# Designing a nanobody against RpoS

The target is a putative RNA polymerase sigma factor RpoS from Gammaproteobacteria.

Target sequence: MIHWLEELNPKQKEVLARRFGLLGYEPSTLEEVGREIGLTRERVRQIQVEGLRRLREILIKQGLNMENLFNVEED

Starting nanobody, numbered sequentially like the target: QVQLVESGGGLVQPGGSLRLSCAASGFTELYLPHGWYRQAPGKQRELVARFDIFAGIEYADSVKGRFTISGDNAKNTVYLQMNSLKPEDTAVYYCNALVILDLEKGLLRNYWGQGTQVTVSS

Folding the sequences together gives this model.
């Protein structure tokens, strides 16, 4: 786990993980995610957009790219 | 236009090694997971190795200790180093990346490479 990614709020992390098949989830549609977490499709979409913006800000601030991501994770 | 191009497949004897490459091109930022999957004839595609930005690097149990995923930022390339190859590793290997197409609209797309054949036989 990259520690600075803990700055995403838990709902943003869950929405992104379910939408795009991260953390072992199967990729799901906005509607399916909404049913799973008790939110409307539009609310899930909004959370996704804000989560992606936040993630991009974190990656830029940390100077991260593909090489840095691979090097940070393994102990 | 985003493209993923695999290379490095081939025919190798059991116990041998290969290094697969997945070169990404296009005008995007690839910050989300990258991985390798494989599919043998008549079987479902299975995970081999991937980087999950939240969970870190994950390997299939069948390849742990033998395969290593890595990357080279300067070349926009992800690698799969495959050592101690077995006939059971014979498959078409695909690389996969989740690409952000439009951040403001939250539009993402999974891209897959064309696949590269790895054949392990004596």
């Amino acid at each position: 786990m990259i520690h600075w990614l803990e700055e995403l709020n838990p709902k943003q992390k869950e929405v992104l993980a379910r939408r795009f098949g991260l953390l072992g989830y199967e990729p799901s549609t906005l509607e399916e995610v909404g049913r799973e977490i008790g939110l409307t499709r539009e609310r899930v979409r909004q959370i996704q957009v804000e989560g992606l913006r936040r993630l991009r800000e974190i990656l830029i601030k940390q100077g991260l790219n593909m090489e840095n991501l691979f090097n940070v994770e393994e102990d | 236009q985003v493209q993923l191009v695999e290379s490095g497949g081939g025919l190798v004897q059991p116990g041998g090694s290969l290094r697969l490459s997945c070169a990404a091109s296009g005008f995007t930022e690839l910050y989300l997971p990258h991985g390798w999957y494989r599919q043998a004839p008549g079987k479902q595609r299975e995970l081999v190795a991937r980087f999950d930005i939240f969970a870190g690097i994950e390997y299939a149990d069948s390849v742990k200790g033998r395969f290593t995923i890595s990357g080279d930022n300067a070349k926009n390339t992800v690698y799969l180093q495959m050592n101690s190859l077995k006939p059971e590793d014979t498959a078409v290997y695909y690389c996969n990346a989740l690409v952000i197409l439009d951040l403001e609209k939250g539009l993402l797309r999974n891209y897959w490479g064309q696949g590269t054949q790895v054949t392990v036989s004596s």

Every structure and effect described here comes from computer prediction, and none has been confirmed by experiment.

## The nanobody's three loops

What happens when the starting design receives P33I in CDR1 and L103I in CDR3?

Result: The mutant is far more likely to bind, by the model, and becomes the running best. The start has no reliable placement on the target. Now Ile33 rests against the target's Leu22, and Ile103 against its helical Leu52, Arg53 and Arg56, whose long side chains offer nonpolar surface. Either mutation, or both, could be responsible.

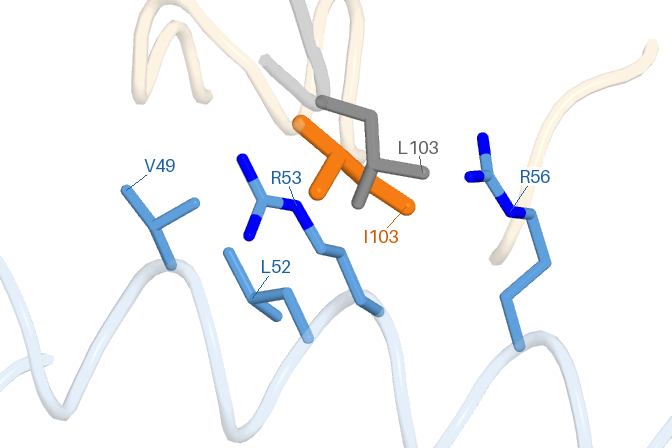
L103I beside target Val49, Leu52, Arg53 and Arg56, with the old side chain gray, the new one orange and the target blue. Here and below, any dashes link polar atoms that lie close in one sampled model; the discussion ignores those that don't recur across predictions.

How does the running best respond to L32R in CDR1 with F54Q in CDR2?

Result: The pair is predicted to be very damaging and is dropped. In the running best, Leu32 grazes the target's Phe20, Leu22, Leu52 and Leu55, while Phe54 nestles among its Leu5, Leu8, Lys13, Leu16, Leu22, Leu23 and Leu55. The mutant has no dependable pose, plausibly because polar groups suit these oily surroundings poorly.

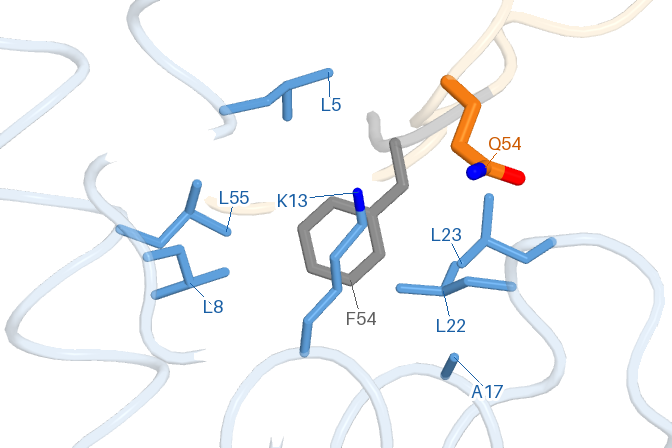
F54Q laid onto the earlier pose, near target Leu5, Leu8, Leu22, Leu23 and Leu55.

What does L32Y do alone?

Result: It is expected to reduce affinity sharply, so Leu32 stays. The model can no longer place the nanobody with confidence. Although leucine touches the target only lightly, the space may be too tight for tyrosine's ring and hydroxyl.

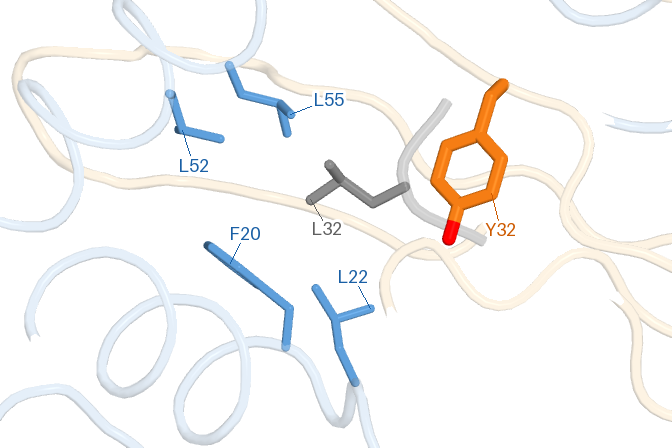
L32Y laid onto the earlier pose, near target Phe20, Leu22, Leu52 and Leu55.

How do L98F and G106S fare together in CDR3?

Result: This mutant is predicted to bind much more weakly and is set aside. Leu98 normally leans on the target's Phe20, and Gly106 brushes its Gln48, but the mutant finds no reliable position. A rigid ring at 98 might fit badly, or the loop might need glycine's flexibility.

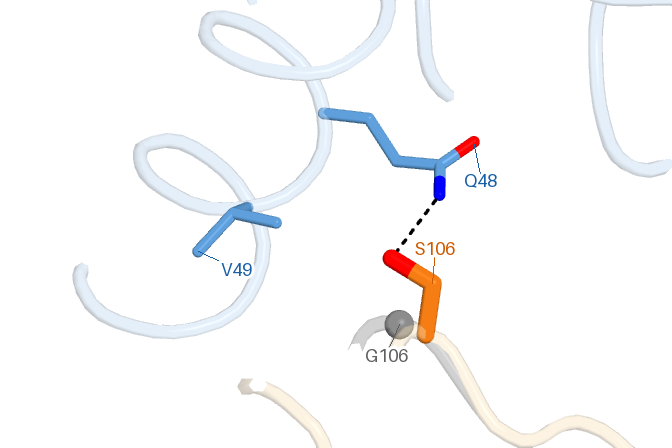
G106S near target Gln48 and Val49.

## CDR2 and its neighbors

What follows from I33V in CDR1 and F51V in CDR2?

Result: Binding is less likely, by the model, and neither is kept. Val33 only skims the target's Leu22, whereas Val51 still meets its Leu69 and Phe70. The nanobody's Arg50 and Asp52 lose hydrogen bonds to the target backbone at Gly21 and Leu23. Smaller side chains may seat the loops less snugly.

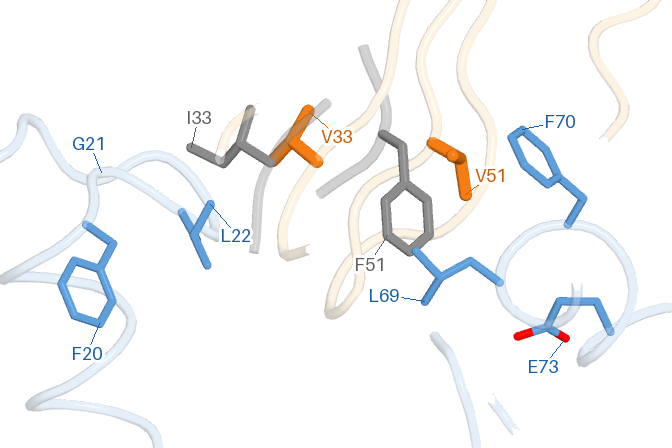
F51V and I33V with target Phe20, Gly21, Leu22, Leu69 and Phe70.

What is the effect of F54L in CDR2 with L108M in CDR3?

Result: The pair is expected to enhance affinity and enters the running best. Leu54 covers less than phenylalanine did, touching the target's Ala17, Leu22 and Leu23, while Met108 keeps leucine's contact with its Phe20. The pose shifts, bringing the nanobody's Phe51, Asn73 and Ile100 against the target's Met66, Asn68 and Phe20, respectively, and moving its Asp72 away from the like-charged target Glu67. This resettling may explain the gain, but neither mutation can be singled out.

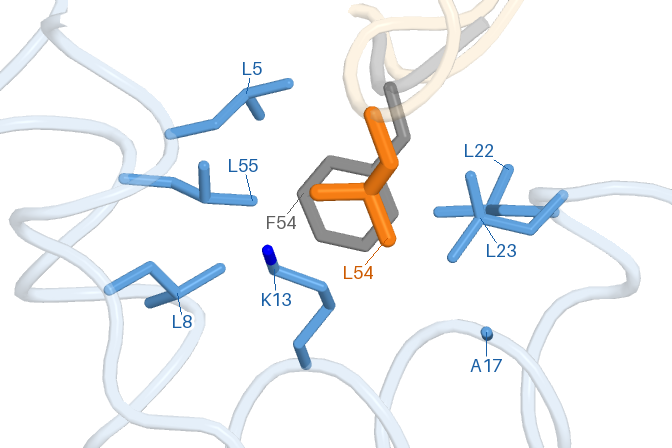
F54L among target Leu5, Leu8, Ala17, Leu22 and Leu23.

What about tryptophan in both CDR1 and CDR2, through L32W and L54W?

Result: A much lower chance of binding, by the model, leaves the running best unchanged. The two leucines lie against the target's Phe20, Leu22, Ala17 and Leu23, and without them no trustworthy pose emerges. Tryptophan is hydrophobic, so its bulk is the likelier problem, at one site or both.

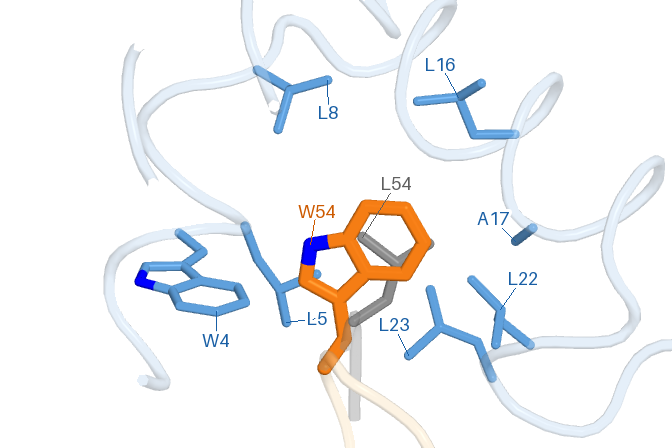
L54W near target Trp4, Leu5, Leu16, Leu22 and Leu23.

How does E29S in CDR1 change the prediction?

Result: The mutant is predicted to bind more weakly, and Glu29 is retained. Glutamate forms a salt bridge with the target's Arg56, which short, neutral serine scarcely reaches. The lost charge pair is the likely cost, although contacts with the target's Met66 and Asn68 also disappear.

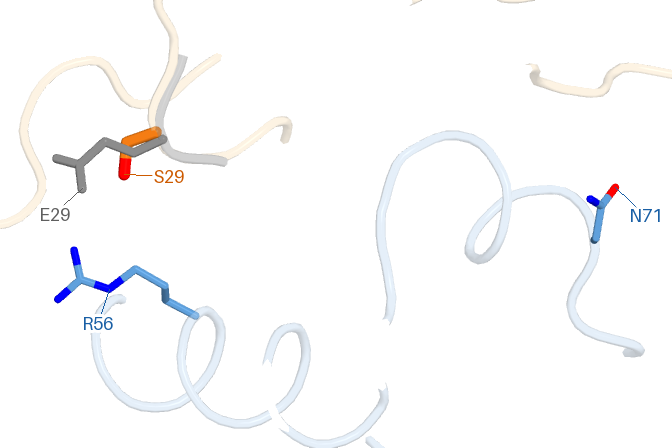
E29S near target Arg56 and Asn71.

What comes of E58T in CDR2?

Result: It is predicted to be advantageous and is carried forward. Neither side chain touches the target consistently, so direct contacts do not explain the gain. Elsewhere, the nanobody's Arg50 regains its hydrogen bond to the backbone of target Gly21, and its Ile53 meets target Leu69, while contacts with target Met66 and Asn68 fade. The effect may be indirect, through loop shape or overall charge.

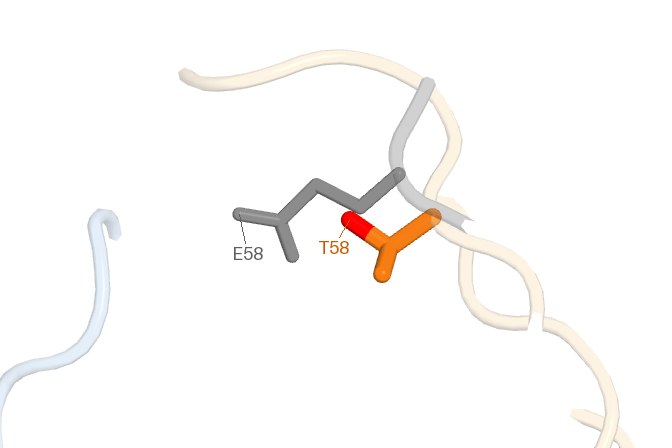
E58T, with no target residue close enough to be drawn.

## The target's nonpolar surface

How does the design take I33A in CDR1 with M108L in CDR3?

Result: Affinity is expected to fall steeply, and both are discarded. Leu108 contacts the target's Phe20 as methionine does, but Ala33 hardly reaches its Leu22. The nanobody's Leu30 also slides from the target's Leu52 and Arg56 to Leu55. As with valine, shortening position 33 may loosen CDR1, though neither shortening is tested alone.

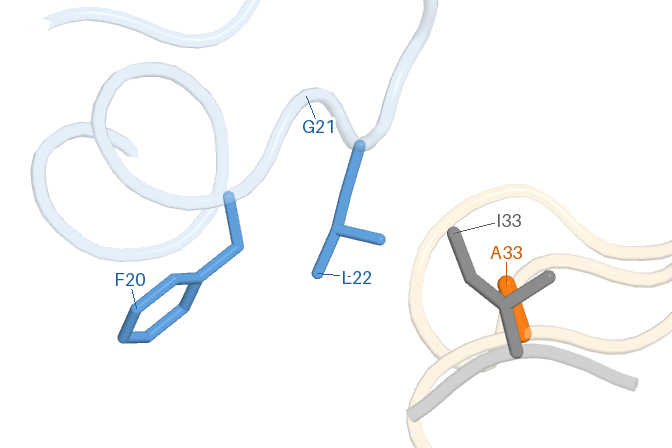
I33A near target Phe20, Gly21 and Leu22.

What do the adjacent CDR2 mutations I53V and L54F do?

Result: Together they are predicted to be strongly damaging and are not adopted. Phe54 recovers its broad contact with the target's leucine cluster. However, Ile53 sits firmly against the target's Trp4, Leu55 and Leu69, whereas Val53 makes only glancing contacts. Poorer filling at 53 may contribute, as may undoing F54L.

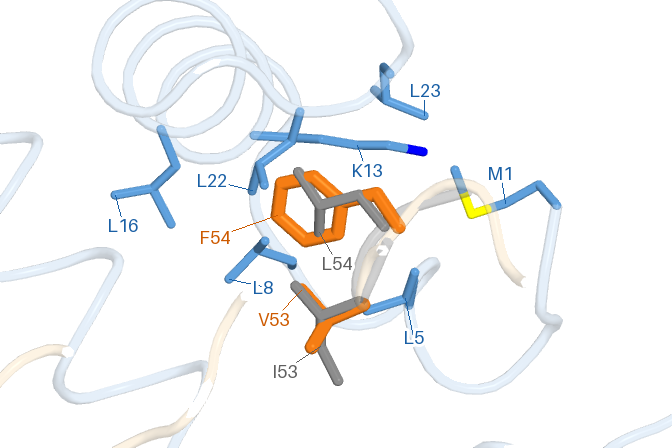
L54F and I53V with target Leu5, Leu8, Leu16, Leu22 and Leu23.

What happens with I53L in CDR2 and E104L in CDR3?

Result: By the model, this mutant is far less likely to bind, so the running best stands. Leu53 keeps isoleucine's partners and adds the target's Leu59. Leu104 cannot form glutamate's salt bridge with the target's Arg53 and merely brushes it. That loss is a plausible cause, although the nanobody's Leu30 also leaves the target's Leu52 and Arg56.

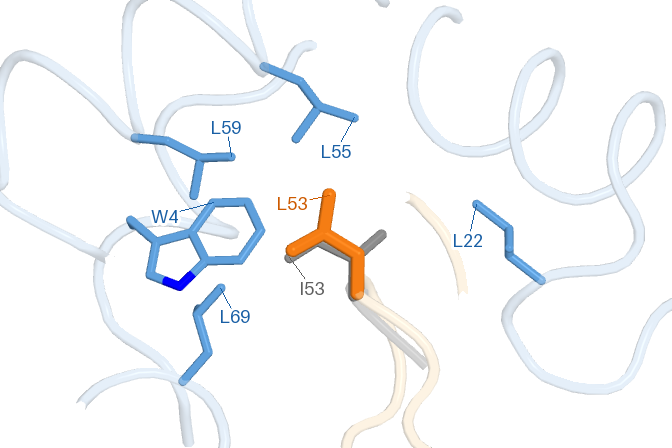
I53L among target Trp4, Leu22, Leu55, Leu59 and Leu69.

How does L32F in CDR1 combine with I53M in CDR2?

Result: Much weaker binding is predicted, and the pair is rejected. With no credible pose, leucine's contacts with the target's Phe20 and Leu22 and isoleucine's with its Trp4, Leu55 and Leu69 have no clear replacements. Another ring at 32 fits the idea of limited room, but methionine may share the blame.

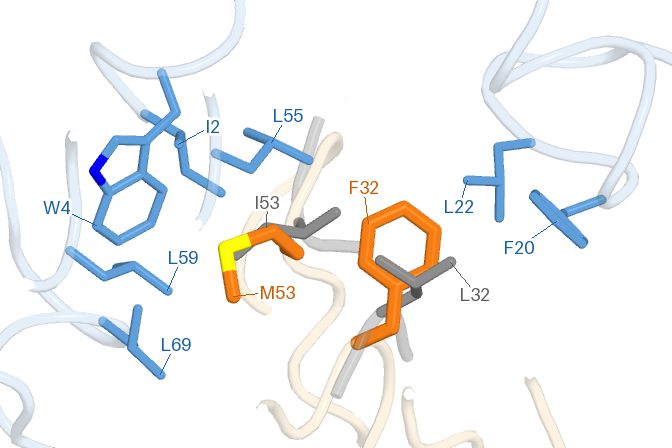
I53M and L32F with target Trp4, Phe20, Leu22, Leu55 and Leu69.

What does L54F in CDR2 do alongside L98R in CDR3?

Result: The mutant is predicted to bind more tightly and becomes the running best. Phe54 extends leucine's contacts to the target's Leu5, Leu8, Lys13, Leu16 and Leu55. Arg98 exchanges nonpolar contact with the target's Phe20 for hydrogen bonds to the backbone of Phe20 and Gly21. Carbonyls exposed where a helix ends make good partners for arginine, which may matter here, but the two mutations are not separated.

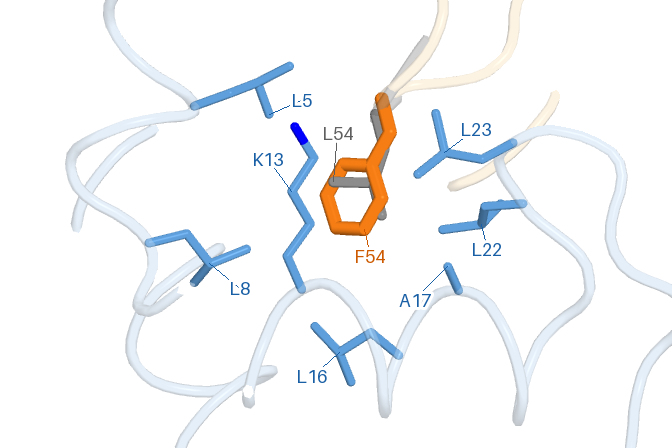
L54F among target Leu5, Leu8, Leu16, Ala17, Leu22 and Leu23.

## Along CDR2 and into CDR1

What is the effect of T58N in CDR2?

Result: It is predicted to be tolerated, with essentially no change, and Thr58 stays. Neither residue has a lasting target contact, so two small, neutral polar side chains seem interchangeable here.

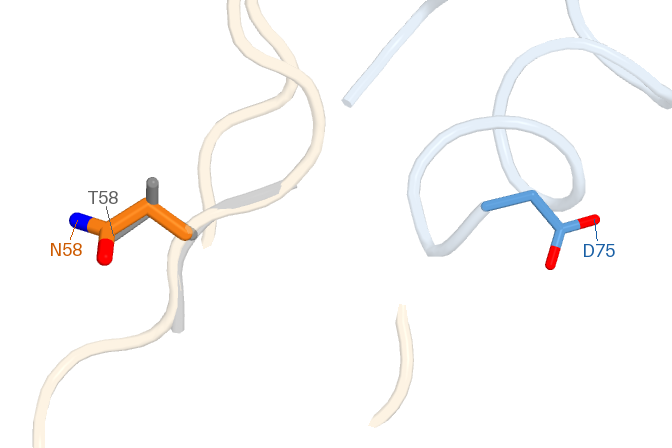
T58N near target Asp75.

How do L30R in CDR1 and A55E in CDR2 fare?

Result: They are expected to reduce affinity greatly and are left out. Leu30 lies along the target's Arg56 and Ala55 against its Leu23, but the mutant cannot be placed reliably. Arginine may repel Arg56, and glutamate may be costly to bury against leucine.

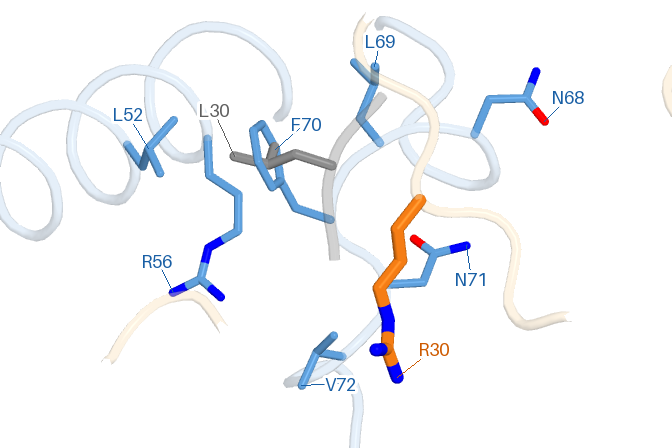
L30R with target Leu52, Arg56, Leu69 and Phe70.

What follows from F54N with T58S in CDR2?

Result: The model makes binding far less likely, and neither mutation is kept. No convincing pose remains. Because position 58 has no regular target partner and accepts asparagine, the likelier cause is swapping Phe54's ring for a small amide amid the target's leucines, though this is not isolated.

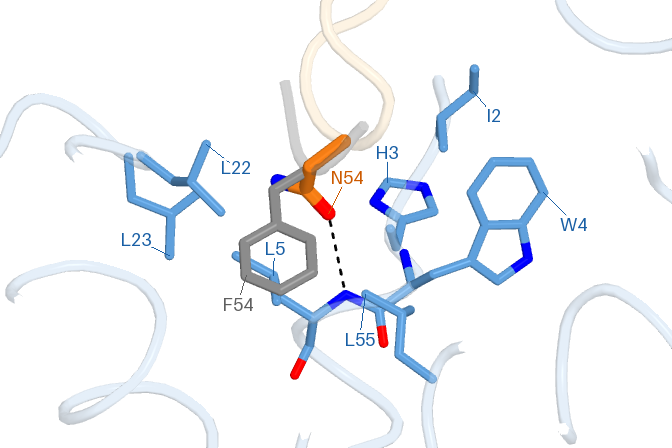
F54N with target Trp4, Leu5, Leu22, Leu23 and Leu55.

What does F51W do in CDR2?

Result: Predicted affinity is about the same, so Phe51 remains. Tryptophan keeps the contacts with the target's Leu69 and Phe70 and trades its Met1 for Met66. This site appears to have room for a larger ring without rewarding it.

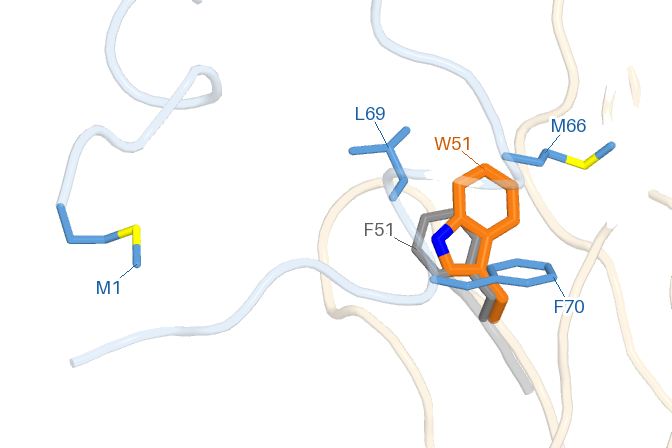
F51W beside target Met1, Met66, Leu69 and Phe70.

## What this target wants from a binder

The best design overall carries P33I, E58T, L98R, L103I and L108M, with position 54 back at phenylalanine. It has a confidently modelled interface and is far more likely to bind than the start, by the model.

Final sequence: QVQLVESGGGLVQPGGSLRLSCAASGFTELYLIHGWYRQAPGKQRELVARFDIFAGITYADSVKGRFTISGDNAKNTVYLQMNSLKPEDTAVYYCNARVILDIEKGLMRNYWGQGTQVTVSS

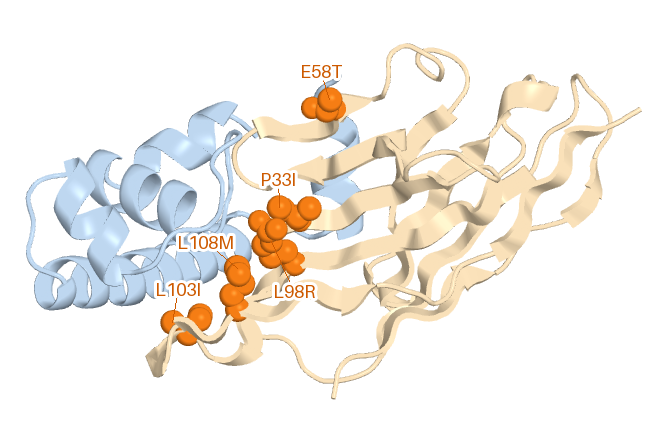
The final complex, with the target pale blue, the nanobody pale orange and side chains that differ from the start as orange spheres.

The predictions favor a hydrophobic CDR2 of well-matched size: phenylalanine or leucine at 54 for the target's leucine cluster, isoleucine at 53 against its Trp4, and an aromatic at 51 against its Leu69 and Phe70. They also favor the nanobody's Leu32, Ile33 and Met108 around the target's Phe20 and Leu22, and its Ile103 along the helix bearing Leu52.

Polar contacts complete the modelled interface. The nanobody's Glu29 and Glu104 pair with the target's Arg56 and Arg53, while its Arg50, Asp52 and Arg98 hydrogen-bond to the target backbone between Phe20 and Leu23. Position 58 does best with a small, neutral polar residue.

The predictions argue most directly against tyrosine at 32 and serine at 29. Evidence from paired mutations, which is less certain, also discourages other bulky residues at 32, shortening 33 or 53, polar residues or tryptophan at 54, charges at 30 and 55, and removing the glutamate at 104.